The target is the flagellar protein FliT from Pseudomonadota: MLHDRSALRVIADLLRSTGHLTEQVGSALCQDVETATRNLTLLQDIDLLAQRQVAIAEILESEDMAQSLANSRLEWIASAYRPANDAGGTASAQSA

The starting binder is a nanobody of 121 residues: QVQLVESGGGMVQPGGSLRLSCAASGFSLSSYVMSWVRRAPGKGPEWVSVISPSIGLASYADSVEGRFTISRDNAKNTLYLQMNSLKPEDTALYYCARIDKEDPTDLDIYWGQGTQVTVSS

In silico complex, binder last:
């Protein structure tokens, strides 16, 4: 039996809202190309962070979280789960 | 193997439009900051536009803002530059660029061969 899906949905929605905030921070870097090109790594990190936040929210909403973790398009997520699952389920991301 | 292949350039009159494409292979566009860079005759490279890997935060040089639009189709692994209201000063060789690394002393940029855009009457 899965945990309370309404609580998981609320947590996922909160995480998505942090993703929107992350996107707003990134938008300041993109006000002009000079600022963006001086901060290419920061722009990449901010975009990656927003992607991770949305991806985790989608996993929290999924019917089979273990399968969604293992099969995530983001290798950062999938690799964190697969080794821990093979070794007995240690959660490396503190996703509790 | 990383490859970037630009296309869609050509000769066009002032005020015209072109759409450049950059077909990427060997990597996923969703993992990298991508850019269009141009080299006009007798000038050094100029950043035209930058787009973030997935959520699509984009920026433009002042000289092209409002006229050019960068976009990507991650399913087709293709980057685009829609160029409207073209001017003679937009004449240049246009490159698609992948920004791979941020080391200040060893910034890796992968380039395609470029596609020529010529704006003249």
């Amino acid at each position: 039996m899965l945990h309370d899906r309404s609580a998981l949905r609320v947590i996922a929605d909160l995480l998505r809202s942090t993703g929107h905030l992350t996107e707003q921070v990134g938008s300041a870097l993109c006000q002009d190309v000079e600022t963006a090109t001086r901060n290419l790594t920061l722009l990449q990190d901010i975009d990656l962070l927003a992607q991770r936040q949305v991806a985790i929210a989608e996993i929290l909403e999924s019917e089979d979280m273990a399968q969604s973790l293992a099969n995530s398009r983001l290798e950062w997520i999938a690799s964190a789960y697969r080794p821990a699952n093979d070794a007995g389920g240690t959660a490396s991301a503190q996703s509790a | 193997q990383v490859q970037l292949v630009e296309s869609g350039g050509g000769m066009v009159q002032p005020g015209g439009s072109l759409r450049l494409s950059c077909a990427a292979s060997g990597f996923s566009l969703s993992s990298y900051v991508m850019s269009w860079v141009r080299r006009a005759p007798g000038k050094g490279p100029e950043w035209v536009s930058v787009i973030s890997p997935s959520i699509g935060l984009a920026s433009y040089a002042d000289s092209v803002e409002g006229r050019f639009t960068i976009s990507r189709d991650n399913a087709k692994n293709t980057l685009y530059l829609q160029m409207n209201s073209l001017k003679p000063e937009d004449t240049a060789l246009y490159y698609c660029a992948r920004i791979d690394k941020e080391d200040p002393t060893d910034l890796d940029i992968y380039w395609g061969q470029g596609t020529q855009v010529t704006v003249s009457s």

The site is a mostly helical surface of FliT. The binder's CDR2 loop gathers around target D47 and extends to target C30, while CDR1 meets target L43 and Q44. In CDR3, binder I99 rests against target L40, and the binder's framework residue W47 covers target V33 and T37. Numbering runs sequentially along each chain and follows no antibody scheme.

All structures and binding effects here are computed, and none is measured. Each candidate is made from the best design so far, called the template, and compared with it. Substitutions always refer to the binder.

How would you characterise the binding outcome of S31T?

Predicted binding is impaired. Binder S31, in CDR1, hydrogen bonds through its backbone to target Q44, whereas the threonine candidate cannot be placed reliably on FliT. Threonine has the same backbone atoms, so the old contact does not explain the loss.

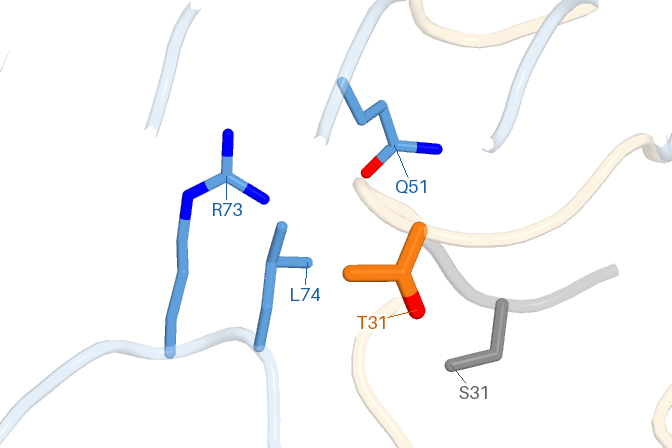
S31T is shown with target Q51, R73 and L74, with the old side chain gray, the new one orange and the target's residues blue. Each close-up shows one of several predicted models, with close polar atoms joined by dashes; the description keeps to bonds found in a majority of the models.

Is P53G an upgrade over the template?

No, it is a predicted downgrade. Binder P53, in CDR2, lies against target Q44 and D47, and with glycine the binding arrangement becomes uncertain. Removing the ring takes away contact surface and frees the backbone, which may loosen the loop.

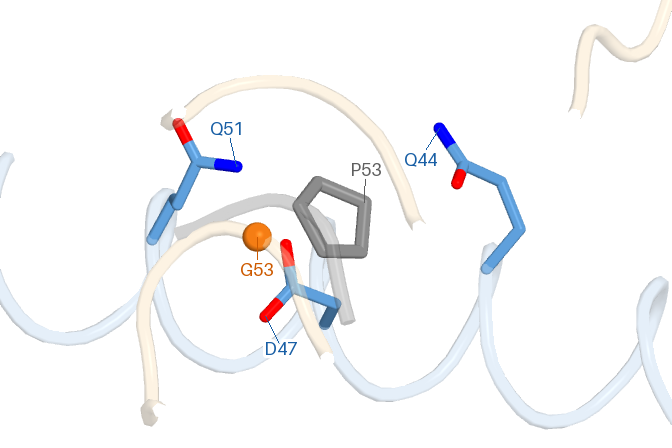
P53G is shown with target Q44, D47 and Q51.

If you tried P53N, what would you anticipate for binding?

A decline is predicted. Asparagine offers a polar amide where proline meets target Q44 and D47, but no dependable complex emerges. An amide probably cannot replace the shape and backbone restraint of the ring.

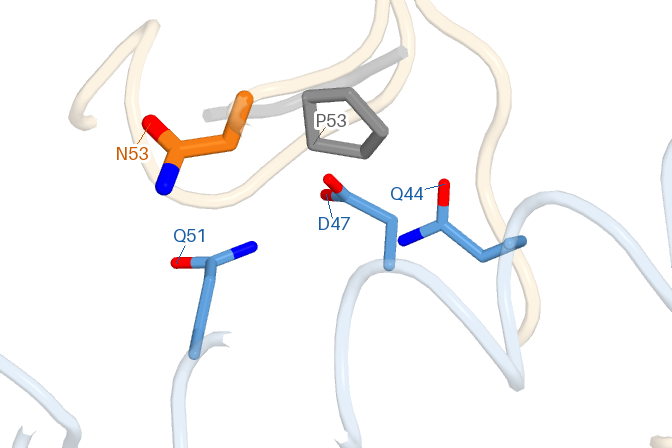
P53N appears beside target Q44, D47 and Q51.

Does S59K send binding up or down, or leave it flat?

Computed binding goes down. Binder S59, at the end of CDR2, sits against target C30, and the lysine candidate has no well-defined position. A long, charged side chain may be hard to fit where serine lies so close to the target.

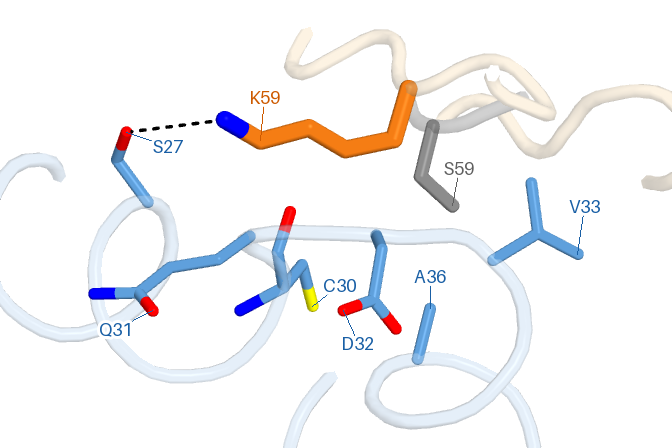
S59K is shown with target S27, C30, Q31, D32, V33 and A36.

Will L57A with A58T let the binder engage the target more strongly?

No, it is expected to engage less strongly. In the template's CDR2, L57 contacts target G26 and L43, while binder A58 only grazes target C30. The candidate's contacts cannot be assigned with confidence. Lost leucine packing is a plausible cause, although this pair alone cannot separate the two substitutions.

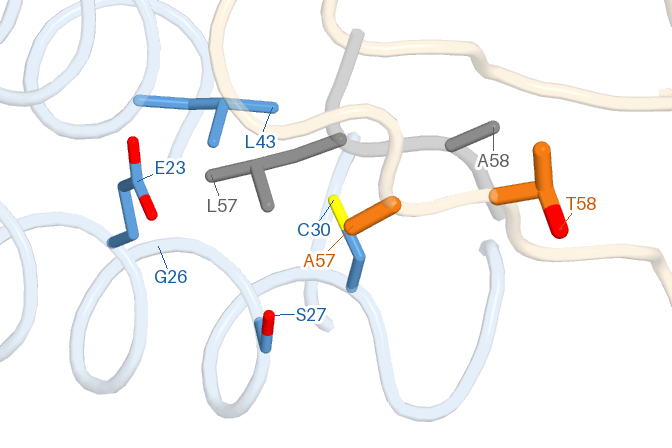
L57A and A58T are shown with target E23, G26, S27, C30 and L43.

Could you tell me whether S59I improves affinity?

No, predicted affinity drops. Isoleucine might seem a good nonpolar partner for target C30, yet serine's contact gives way to an uncertain complex. Since lysine also loses here, size looks a likelier obstacle than charge.

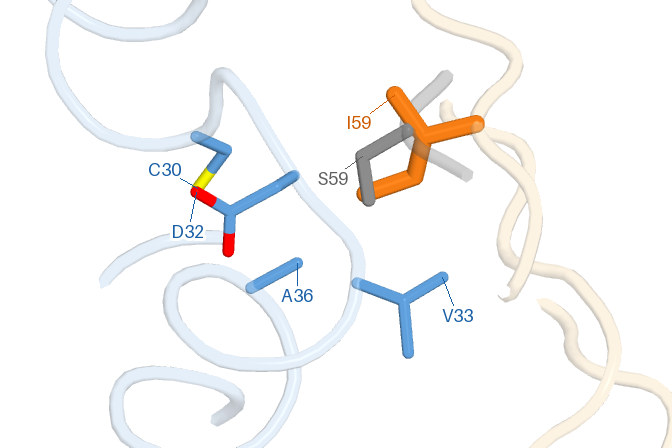
S59I appears beside target C30, D32, V33 and A36.

What is the binding outcome of L57A alone?

Modelled binding is impaired, so this substitution is harmful even without A58T. The leucine spans target G26 and L43, and the alanine candidate finds no reliable placement. A methyl group is probably too short to cover that patch.

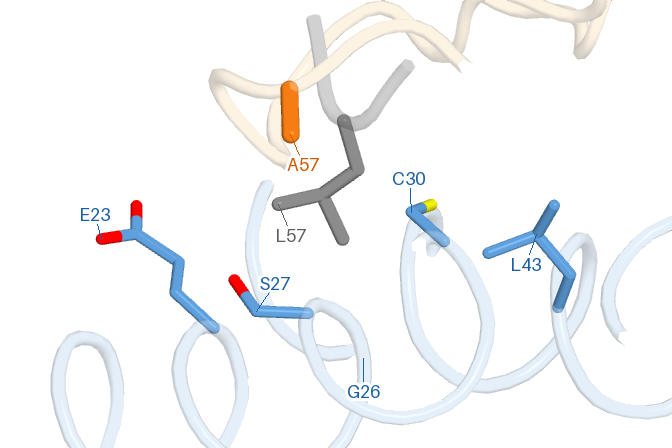
L57A is shown with target E23, G26, S27, C30 and L43.

Does G56A count as an upgrade?

No, it is a computed downgrade. Binder G56, in CDR2, only brushes target D47, yet alanine leaves the whole binding arrangement in doubt. So faint a contact explains little. Glycine may permit a backbone turn that positions its binder neighbours I55 and L57.

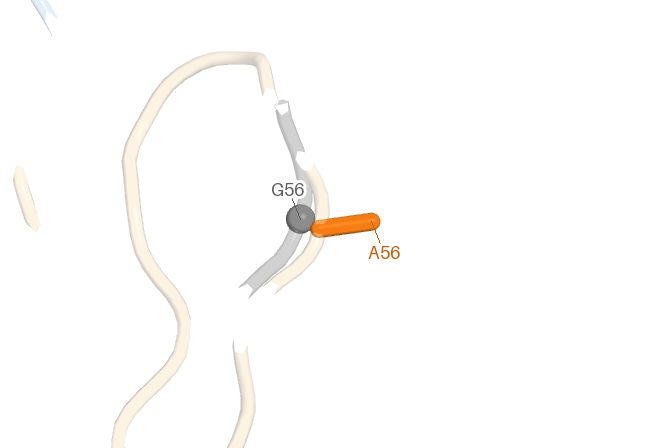
G56A is shown with no target residue near enough to draw.

What would you expect from V33L in the binder?

An improvement is predicted, and this candidate becomes the template. The CDR1 valine contacts target L43 and Q44, and leucine keeps both while also reaching target L40. Its extra length appears to fill out a hydrophobic patch on the helix, enough to outweigh the loss of contact between binder V50 and target A36.

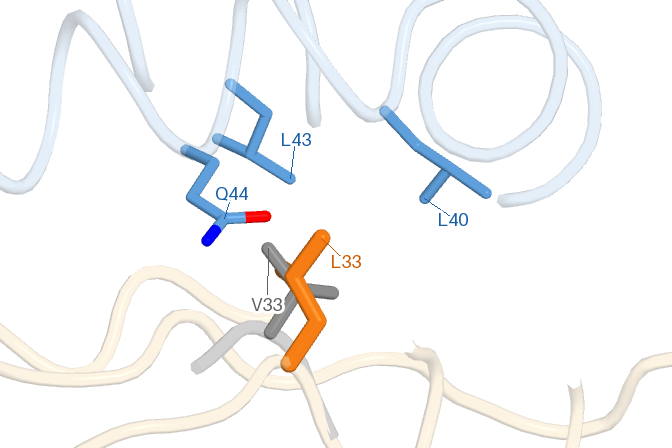
Binder V33L is shown with target L40, L43 and Q44.

Up, down or flat: how does S31M with P53N affect binding?

Predicted binding goes sharply down. In this template, binder S31 has no persistent target contact and binder P53 rests on target D47. With both replaced, no trustworthy complex is obtained. The earlier loss with P53N makes it a suspect, but methionine's share is unknown.

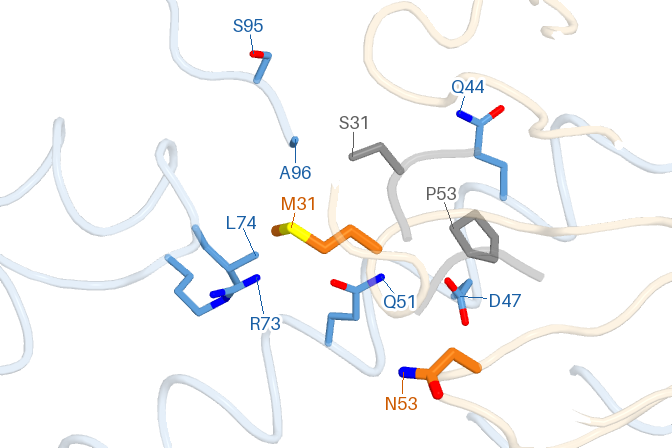
S31M and P53N are shown with target Q44, D47, Q51, R73, L74, S95 and A96.

Will S59L give the binder a stronger hold on FliT?

No, the modelled hold is far weaker. Serine fits against target C30, while the leucine candidate has no settled position. The side chain that helps at binder position 33 seems too bulky here, a reminder that added hydrophobic surface needs room.

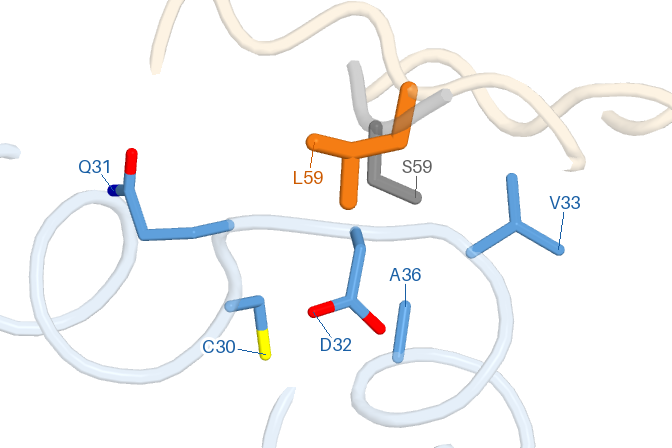
S59L appears beside target C30, Q31, D32, V33 and A36.

Can you say whether S52H improves affinity?

No, computed affinity drops steeply. Binder S52, in CDR2, touches target L43 and D47 and hydrogen bonds to that aspartate. With histidine, the interface cannot be established. A small hydroxyl suits a nearby carboxylate, and an imidazole ring probably cannot reproduce the bond in the same space.

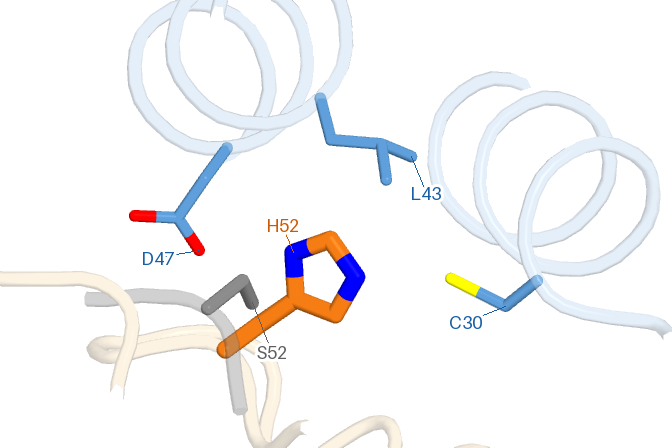
S52H is shown with target C30, L43 and D47.

How would you describe binding after T105D?

Predicted binding is essentially unchanged, and the template keeps threonine. Neither residue makes a lasting target contact from this CDR3 position, which is consistent with the added negative charge having little effect.

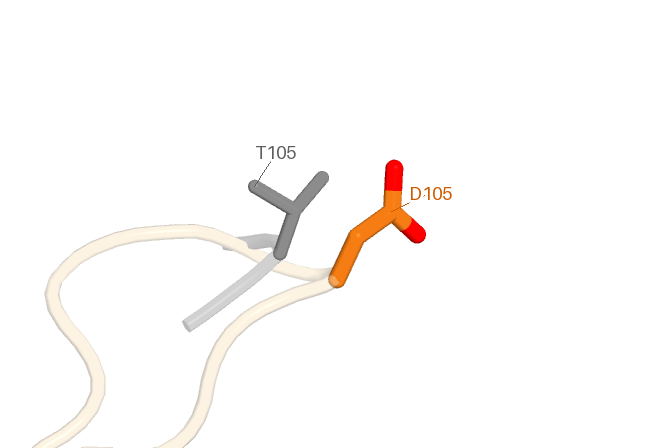
T105D is shown with no target residue near enough to draw.

Is S54Y an upgrade over the template?

Yes, it is a predicted upgrade, and it is carried forward with V33L. The CDR2 serine contacts target Q51 and hydrogen bonds through its backbone to target D47. Tyrosine preserves these interactions and extends to target A50 and V54, so its ring probably helps by covering nonpolar surface beyond serine's reach. Nearby, binder L57 trades its contact with target L43 for one with target S27.

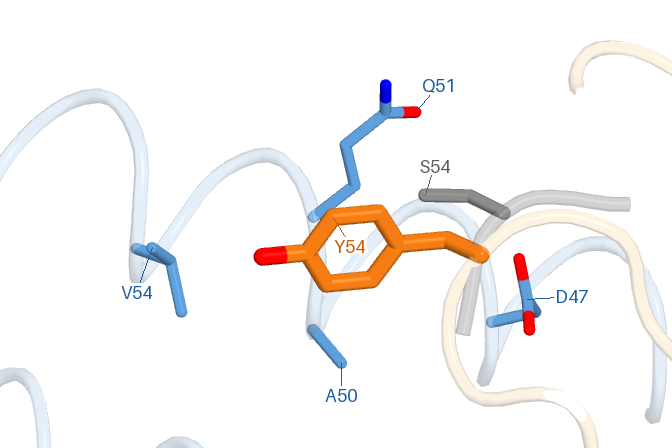
S54Y is shown with target D47, A50, Q51 and V54.

If you tried P53H, what outcome would you anticipate?

A large decline in binding is predicted. Proline sits against target D47, whereas histidine only skims target Q44 and D47. The larger ring thus gives poorer contact, perhaps because the loop has lost the shape that proline imposes.

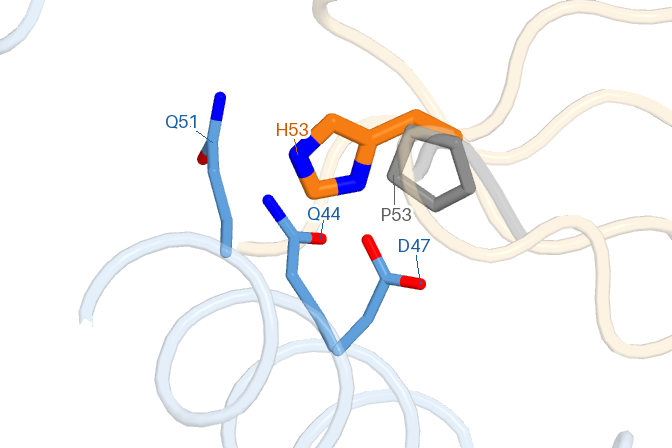
P53H appears beside target Q44, D47 and Q51.

Is binding up, down or flat with E102V and L107V together?

Computed binding is up, and both CDR3 substitutions join the template. Binder position 102 has no stable target contact as either glutamate or valine, and position 107 meets target L40 as either leucine or valine. These contacts do not explain the gain. Removing a charge or reshaping the loop might contribute, but neither substitution can be credited alone.

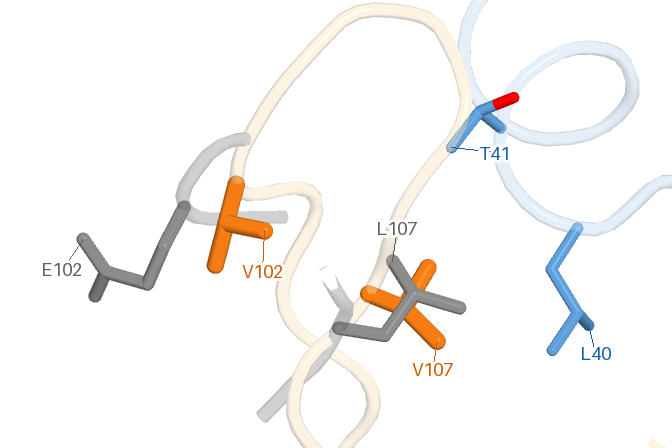
E102V and L107V are shown with target L40 and T41.

Will S52P with S59W let the binder engage more strongly?

No, it is expected to engage far less strongly. In the template, binder S52 contacts target L43 and hydrogen bonds to target D47, while binder S59 lies against target C30 and V33. The candidate cannot be positioned with confidence. Proline removes a hydrogen-bonding hydroxyl and tryptophan adds considerable bulk, so either or both could be responsible.

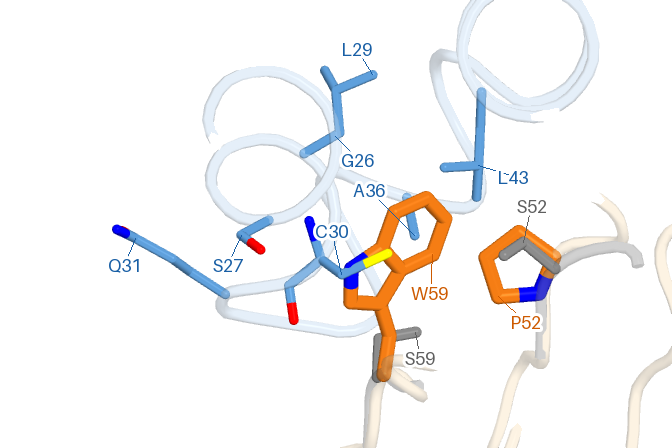
S52P and S59W are laid onto the earlier design's pose, with target G26, S27, L29, C30, Q31, A36 and L43.

Would you tell me whether S59E improves affinity?

No, predicted affinity falls a long way. Serine's fit against target C30 and V33 is replaced by an unresolved interface. Positive, negative and hydrophobic replacements have now all lost here, and all are larger than serine, which suggests that space is the shared problem.

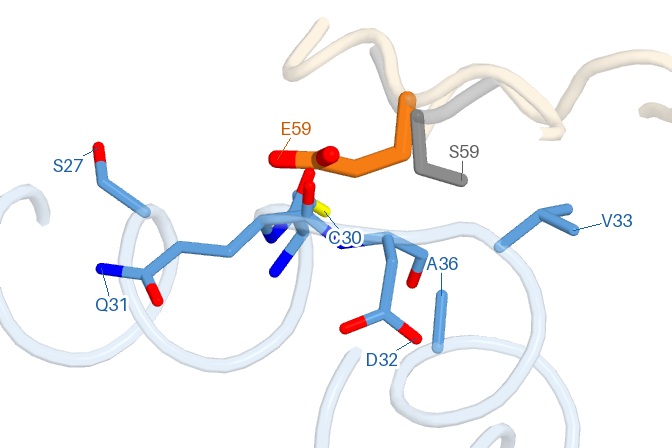
S59E is laid onto the earlier design's pose, with target S27, C30, Q31, D32, V33 and A36.

How would you characterise P53N on the present template?

Modelled binding is impaired, and proline stays. Its contact with target D47 dwindles to a light touch with asparagine, and a new contact between binder L57 and target C30 does not make up the difference. Since P53N also loses in the starting design, the preference for proline seems to belong to the loop itself.

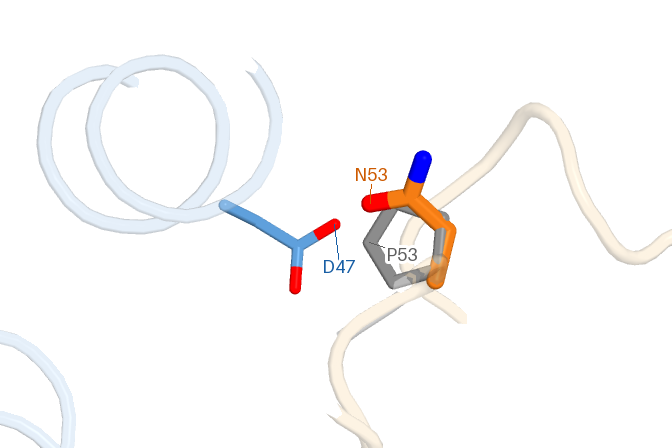
P53N is shown with target D47.

The best design carries V33L, S54Y, E102V and L107V, and it is predicted to bind far better than the start, with a confidently modelled interface. Its sequence is: QVQLVESGGGMVQPGGSLRLSCAASGFSLSSYLMSWVRRAPGKGPEWVSVISPYIGLASYADSVEGRFTISRDNAKNTLYLQMNSLKPEDTALYYCARIDKVDPTDVDIYWGQGTQVTVSS

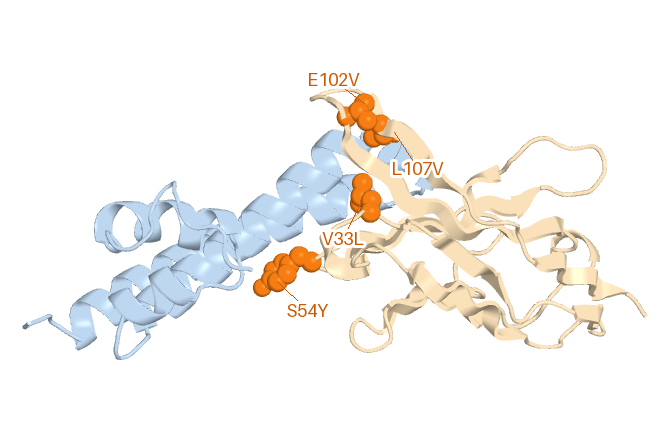
The whole final complex is shown with the target pale blue, the binder pale orange and the side chains that differ from the start as orange spheres.

What, then, does FliT want from a binder?

The predictions favor a CDR2 loop fitted closely around target D47, with hydrogen bonds from the small side chain of binder S52 and the backbone of binder Y54 and I55. Proline at binder position 53 and glycine at 56 probably maintain that shape. Around this polar centre, they favor side chains long enough to cover the helical surface: binder L33 on target L40, L43 and Q44, aromatic binder Y54 on target A50, Q51 and V54, binder I55 on target E23 and A50, and binder L57 on target G26 and S27.

The framework adds W47 against target V33 and T37, and a backbone hydrogen bond from binder Y60 to target V33. In CDR3, binder I99 and V107 meet target L40, binder K101 forms a salt bridge with target D45, and the backbone of binder P104 hydrogen bonds to target T41. Of these positions only 107 is varied, and its valine is favored as part of a pair with binder V102.

The predictions argue against enlarging binder S52, G56 or S59, replacing binder P53, trimming binder L57 to alanine, or putting threonine at binder position 31. They favor extra bulk where it reaches neighbouring nonpolar surface and leaves the hydrogen bonds to target D47 intact.